Substitutions in a minibinder against a RES domain-containing protein

The binder covers a broad surface of a RES domain-containing protein from Gammaproteobacteria: a helical face rich in leucine and alanine, a stretch of prolines and aromatic rings, a helix bearing arginines and a phenylalanine, and several surrounding loops. The binder has 64 residues and three helices.

Target sequence: MTAAMHYKEVHSNSYRLIPSHFPPIALFENLLDPTELEAAYALESLTNDRLQDQTGNIALVAPEDRVTGPGTTAIMAAFTHTGIPSRFTDGRFGIYYAGLNLETALAESRFSRTRFLQATNEPPQMLTMRCYSCEVHTPLVDVRADPQVHNPDSFVYAQAIGRQLKAQNEMGILYQSVRHAGGECIAALRPKALTPPAIQAGHYQFYWDGDSISHVLAVETIF

Starting binder sequence: MIERLIKTLEDFFDYLKENGEGKGAYDGMKEYLDMIDASDLTDNQKMIVKHAIRRYVFFFTANQ

Predicted complex (target, then binder):
Amino acid sequence: MTAAMHYKEVHSNSYRLIPSHFPPIALFENLLDPTELEAAYALESLTNDRLQDQTGNIALVAPEDRVTGPGTTAIMAAFTHTGIPSRFTDGRFGIYYAGLNLETALAESRFSRTRFLQATNEPPQMLTMRCYSCEVHTPLVDVRADPQVHNPDSFVYAQAIGRQLKAQNEMGILYQSVRHAGGECIAALRPKALTPPAIQAGHYQFYWDGDSISHVLAVETIF
Amino acid sequence: MIERLIKTLEDFFDYLKENGEGKGAYDGMKEYLDMIDASDLTDNQKMIVKHAIRRYVFFFTANQ
């Protein structure tokens, strides 16, 4: 990117949905013999270790970019794990994605989980999602007017932008929601783009009927 | 058998790193699940390793 960057001062709450439950392999134990069950639990244990390491690899975050204190674990976790490609990264670095309002975050998550479930041919089931809210008070690189960043099917251009901006030590990216018309999203490239604390802001259930997410339900804790 | 399934799962992590350019995690996962389906693993072995892969991707793909 050789042109001057356009920046937008962002002062907003942000919302990020994170899955909190997936069916355990034990639900299939009636189909498996003891040797197969041993293998299933071993594989689940391997993925549990990766999933439960909330600290991750702290060396992936420069000391001056780290955030500490209450409500920072969910922020840091996005940056201390790698290997998962997305719109603005090929997986070599982590990104904190969020919608700038709840409706956008829900629509983006609903679309993403629909694609996941379609790709895996999952039977009807309920997905449980935890919502975090976290304030953003920083200038971000504003790419809302760039149609190539918002390609619904190819991330080639957006990943090149993300790689460049990460290397330039930018705070993050402000872009239009591709999946929710009129909504806005951020991709934070550094933990300090977020203003702690990240606070749990609700629980949602997405019902997969085998073909679509037909219901999005808010779940309320009585006590 | 367990060592082969562990290797298959660990190779998936490398597959995503090597094949992430231009696509998202769900496309990479779908490609790898199709390779597992075409393998000579038994139906139960395919189910076991595909379940672990789906679970991993589900939890680590927070978004968009």
């Amino acid at each position: 990117m050789t042109a001057a960057m356009h920046y937008k001062e962002v002062h907003s709450n942000s919302y990020r949905l994170i899955p909190s439950h997936f069916p355990p392999i034990a639900l299939f134990e009636n189909l498996l013999d003891p040797t197969e069950l041993e293998a299933a639990y071993a594989l689940e244990s391997l993925t549990n270790d990766r999933l439960q390491d909330q600290t991750g690899n702290i060396a992936l975050v420069a000391p001056e970019d780290r955030v500490t204190g209450p409500g920072t674990t969910a922020i840091m976790a996005a940056f201390t794990h790698t290997g998962i490609p997305s719109r603005f990264t090929d997986g070599r670095f982590g990104i904190y994605y969020a919608g700038l309002n709840l409706e956008t975050a829900l629509a983006e998550s609903r679309f993403s989980r629909t694609r996941f479930l379609q790709a895996t041919n999952e039977p009807p089931q309920m997905l449980t999602m935890r919502c975090y809210s976290c304030e953003v008070h920083t200038p971000l690189v504003d790419v809302r007017a760039d149609p190539q960043v918002h390609n619904p099917d190819s991330f080639v251009y957006a990943q090149a932008i993300g790689r460049q901006l990460k290397a330039q030590n930018e705070m993050g990216i402000l872009y239009q929601s591709v999946r929710h018309a009129g909504g806005e999203c951020i991709a934070a490239l550094r933990p300090k783009a977020l203003t702690p604390p990240a606070i749990q802001a609700g629980h949602y259930q997405f019902y997969w009927d085998g073909d679509s997410i037909s219901h999005v339900l808010a779940v309320e804790t009585i006590f | 058998m367990i060592e082969r399934l562990i290797k298959t799962l660990e190779d998936f992590f490398d597959y995503l790193k090597e094949n992430g350019e231009g696509k998202g995690a769900y496309d990479g996962m779908k490609e790898y699940l199709d390779m597992i389906d075409a393998s000579d693993l038994t139906d139960n072995q395919k189910m076991i390793v595909k379940h672990a892969i789906r679970r991993y991707v589900f939890f680590f793909t927070a978004n968009q």

All structures and binding effects described here are computed, and none are measured. Each design is built on the best design so far and compared with it.

1. Modeling suggests that with M47L and R55L, both in helix 3, the binder retains its affinity. L47 still touches target F28 but no longer reaches L31 and L32. L55 trades hydrogen bonds with target T47 and N48 for nonpolar contact with T47 and L51, which may compensate. The starting design stays the best so far.

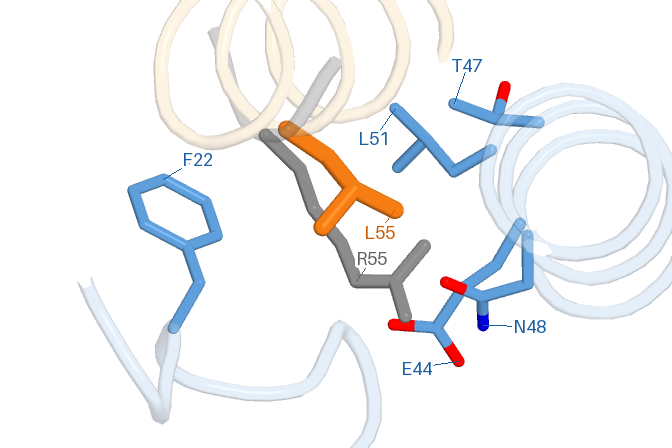
R55L beside target F22, T47, N48 and L51, with the old side chain in gray, the new one in orange and target residues in blue. Each close-up shows one of several predicted models, with close polar atoms joined by dashes; the text goes by what most predictions agree on, which may be fewer bonds.

2. According to the model, K23R with Y26F likely enhances binding. Loop residue 23 bonds to target Q159 through its backbone, both before and after. In helix 2, F26 keeps its ring against target S112, R115 and F116 but lacks the tyrosine's hydrogen bonds to S112 and R113, so these seem dispensable. The contacts do not reveal the source of the gain. Both substitutions are carried forward.

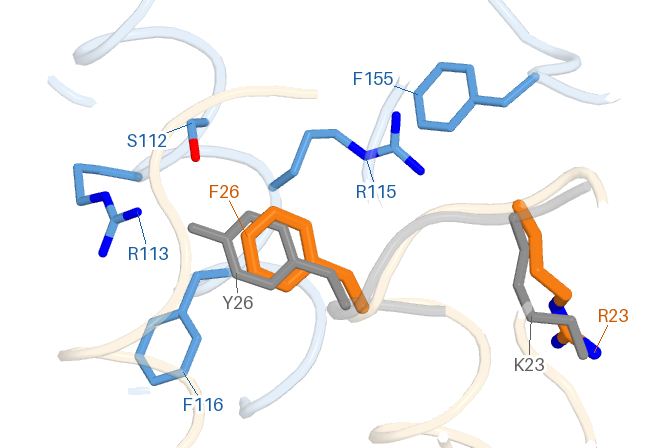
Y26F and K23R with target S112, R113, R115, F116 and F155.

3. The predicted outcome of V57A and F60Y is no change in binding. In helix 3, the smaller A57 still reaches target F116. Y60 stays against target L51, H81 and I84, adding a hydrogen bond to H81 and losing contact with R50. Neither substitution is kept.

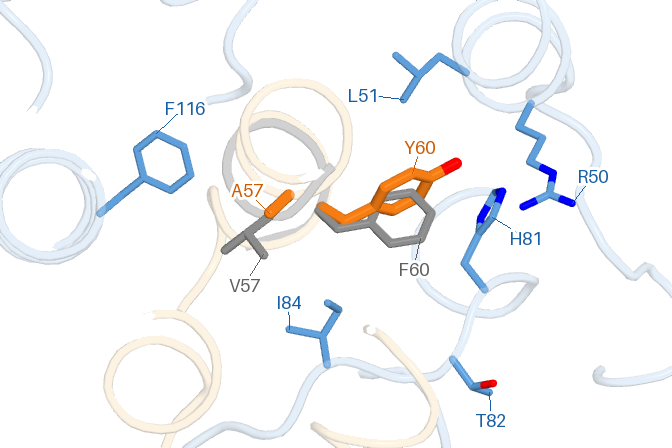
F60Y and V57A with target R50, L51, H81, I84 and F116.

4. For I2M with N44I, the prediction is unchanged affinity. In helix 1, M2 adds target A42 to its contacts with E38 and A39. In helix 3, I44 still touches target E36 but gives up hydrogen bonds to that residue and the L31 backbone. These bonds may be worth little, or the methionine may offset their loss. The pair is set aside.

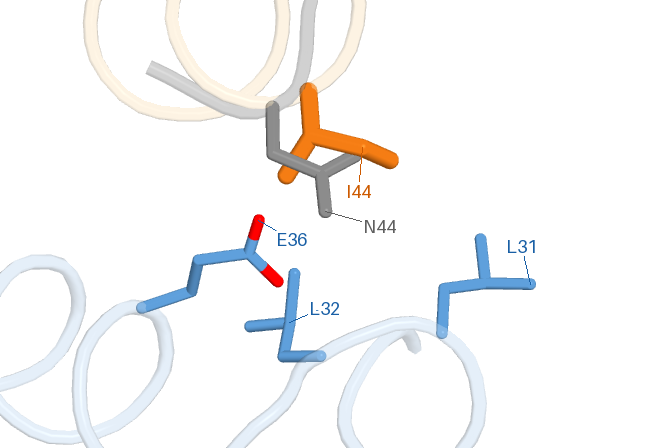
N44I beside target L31, L32 and E36.

5. With V57I and N63Y, modeled binding holds steady. I57 meets target F116, as valine and alanine do. In the binder's tail, Y63 turns a glancing approach into contact with target Y97, A98, E108 and S109, plus hydrogen bonds to the backbone of Y15 and G99. The broader interface brings no evident benefit, and neither substitution is kept.

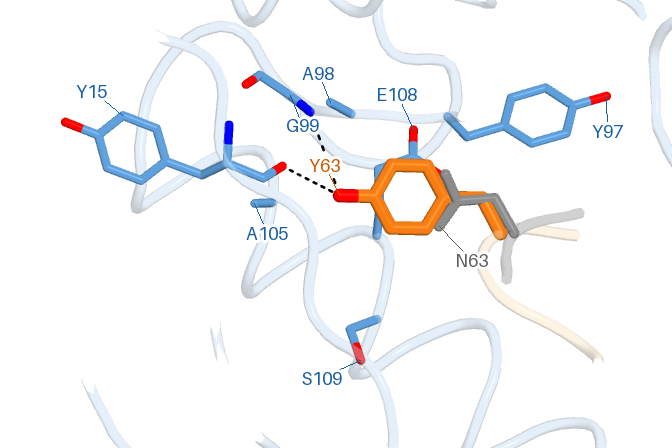
N63Y among target Y15, Y97, A98, G99, E108 and S109.

6. Predicted affinity after L16R and A52G stands below that of the best design so far. R16 in helix 1 rests on target I84, which leucine only grazed, while G52 in helix 3 loses target L43. Binder G20 and G22 also lose backbone hydrogen bonds to target Q159 and F155. Glycine may loosen the helix, or arginine may displace the nearby binder loop. Both are dropped.

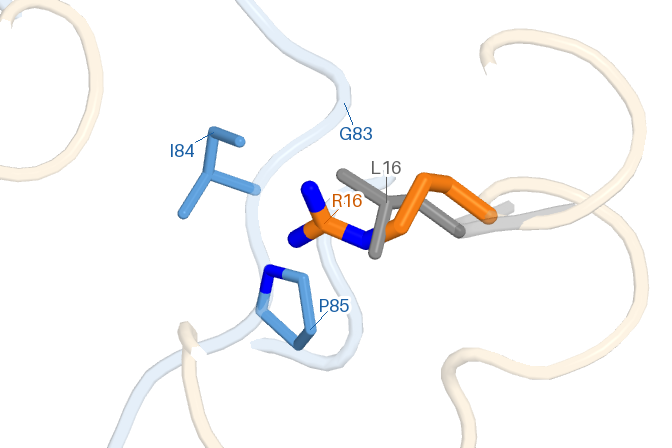
L16R beside target G83, I84 and P85.

7. Modeling suggests that the binder keeps its affinity with L9N and F13W, both in helix 1. The polar N9 retains target L43 but loses L46 and T47. The larger W13 covers target L46 as well as R50, perhaps making up for the missing leucine. Neither is carried forward.

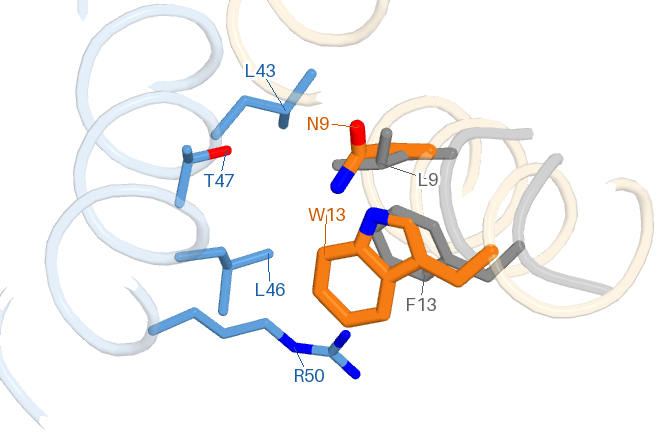
L9N and F13W with target L43, L46, T47 and R50.

8. By the model's account, K17L with G24D likely enhances binding greatly. K17 in helix 1 had no stable contact, whereas L17 lies against target G83 and G91 and forms a backbone hydrogen bond to R92. In the following loop, D24 replaces a barely engaged glycine, forming a salt bridge with target R115 and touching F155. Removing a positive charge and adding a negative one plausibly suits these arginine-bearing patches, though the effects cannot be separated. Both are carried forward.

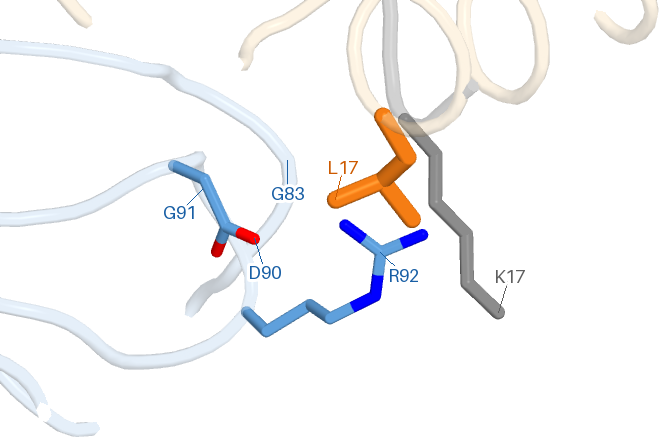
K17L beside target G83, D90, G91 and R92.

9. The computed outcome of E21L and I48N is a loss of binding. L21 removes a negative loop charge near target D90 but makes little contact. In helix 3, I48 spanned target L32, E36 and A40, while N48 reaches only A40. A polar amide in this largely nonpolar patch is the likelier cause. Both are dropped.

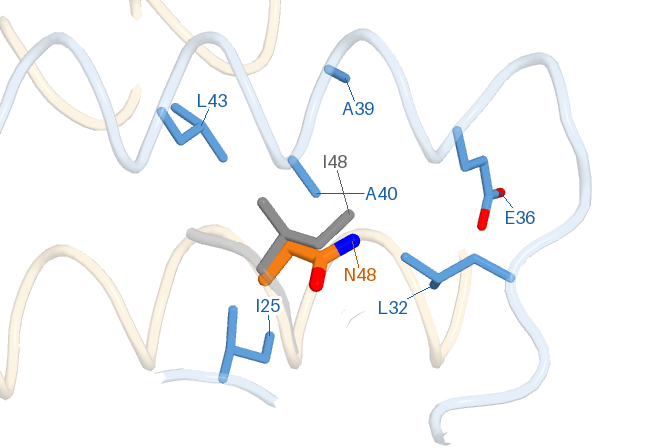
I48N among target I25, L32, E36, A40 and L43.

10. For M1G with E21A, no change in affinity is predicted. G1 gives up the methionine's contacts with target T35, E36 and A39, and A21 removes the like charge near target D90. Either both effects are small or they cancel. The best design so far stands.

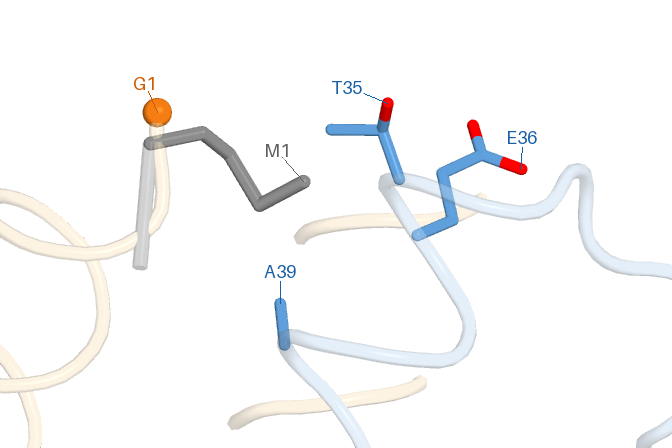
M1G beside target T35, E36 and A39.

11. With R55H and F59M in helix 3, binding is expected to hold steady. Like leucine earlier, H55 touches target F22, T47 and L51 without the arginine's hydrogen bonds. M59 preserves the ring's contacts with target P19, H21, F22 and L51, losing only S20, so a flexible hydrophobic chain seems an adequate replacement. Neither is kept.

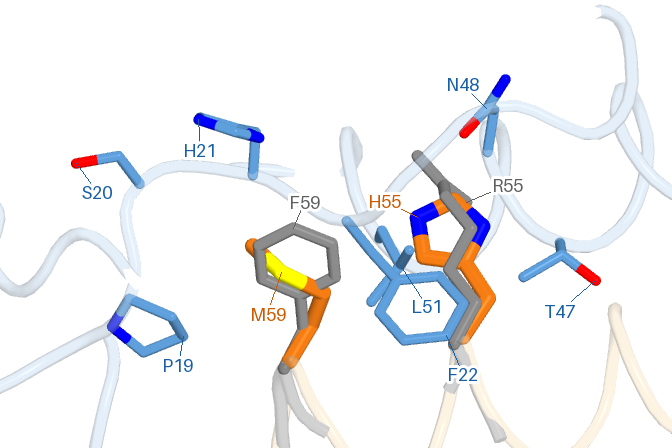
F59M and R55H with target P19, H21, F22, T47 and L51.

12. Modeled affinity after G20D and F59K stands far below that of the best design so far. In the loop, D20 loses the backbone hydrogen bond to target Q159, as does binder G22. K59 retains target L51 but loses the whole stretch from P19 to F22. A charge probably fits poorly where phenylalanine and methionine both sit well, although the loop change may share the blame. Both are dropped.

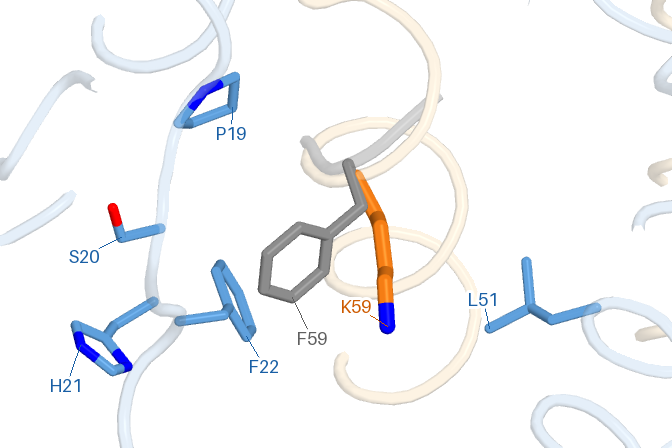
F59K with target P19, S20, H21, F22 and L51.

13. Modeling suggests that with F26D and A62V, the binder loses affinity. D26 stays against target R115 and F116 and adds a salt bridge to R115. In the tail, V62 loses the alanine's contact with target I18 and only brushes Y97. The salt bridge may be a poor exchange for an aromatic ring beside target F116, but the tail could also contribute. Neither is kept.

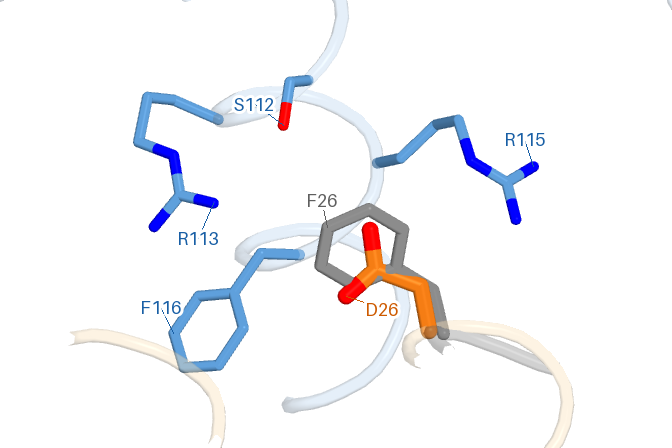
F26D beside target S112, R113, R115 and F116.

14. According to the model, D27A with N63H likely has no effect on binding. A27 in helix 2 loses a salt bridge to target R115, perhaps cheaply because binder D24 also pairs with that arginine. H63 settles against target Y97, A98 and E108, where asparagine made little contact. The pair is set aside.

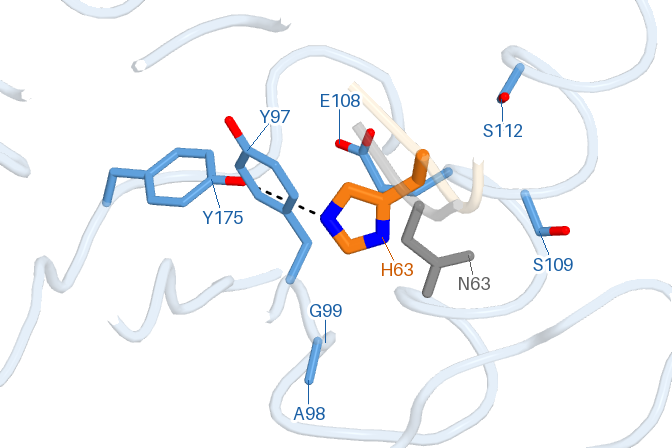
N63H near target Y97, A98 and E108.

15. The predicted outcome of R54K and F60A, both in helix 3, is improved binding. K54 preserves the salt bridge to target E122 and the contacts with F22, F116 and T120. A60 keeps target I84 but releases L51 and H81, while binder Y56 gains target T47 and L51. Removing the bulky ring may let Y56 sit closer, though neither substitution is tested alone. Both are carried forward.

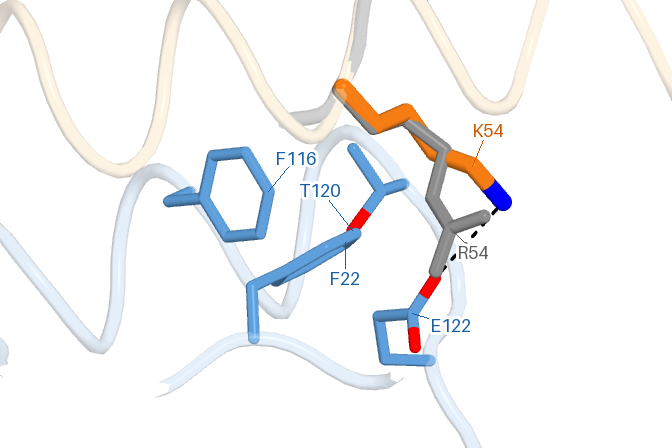
R54K with target F22, F116, T120 and E122.

16. For I2E with T61S, the prediction is unchanged affinity. E2 brings a like charge near target E38, which isoleucine touched, but lies against A39 and A42. At the end of helix 3, S61 keeps the side-chain hydrogen bond to target R113 and loses the backbone one. Neither is kept.

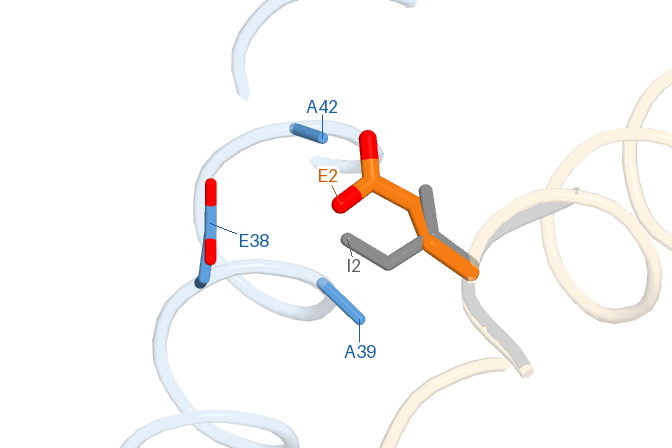
I2E beside target E38, A39 and A42.

Design 15 is the best overall. It carries K17L, K23R, G24D, Y26F, R54K and F60A, has a confidently modeled interface, and is predicted to bind far better than the start.

Final binder sequence: MIERLIKTLEDFFDYLLENGEGRDAFDGMKEYLDMIDASDLTDNQKMIVKHAIKRYVFFATANQ

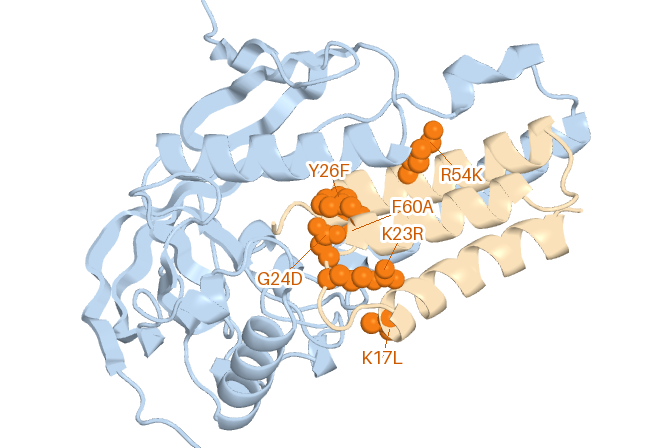
The whole final complex, with the target in pale blue, the binder in pale orange and side chains that differ from the start as orange spheres.

The predictions favor a largely hydrophobic helix 3, with binder I48 against target L32 and A40, binder A52 against target L43, and binder F58 and F59 against target P19 and F22. Methionine also serves at 59. On the same helix, they favor a positive residue at 54 facing target E122, together with a small one at 60. Elsewhere on the binder, they favor leucine at 17, an acid at 24 near target R115, an aromatic ring at 26 beside target F116, and a loop whose backbone reaches target F155 and Q159.

Binder positions 1, 2, 55, 57 and 63 appear tolerant, and added contacts alone do not assure a predicted gain. The predictions argue against a charge at 26 or 59 and a polar residue at 48, and suggest caution with L16R, G20D and A52G. Because the substitutions come in pairs, each single-position preference remains an inference.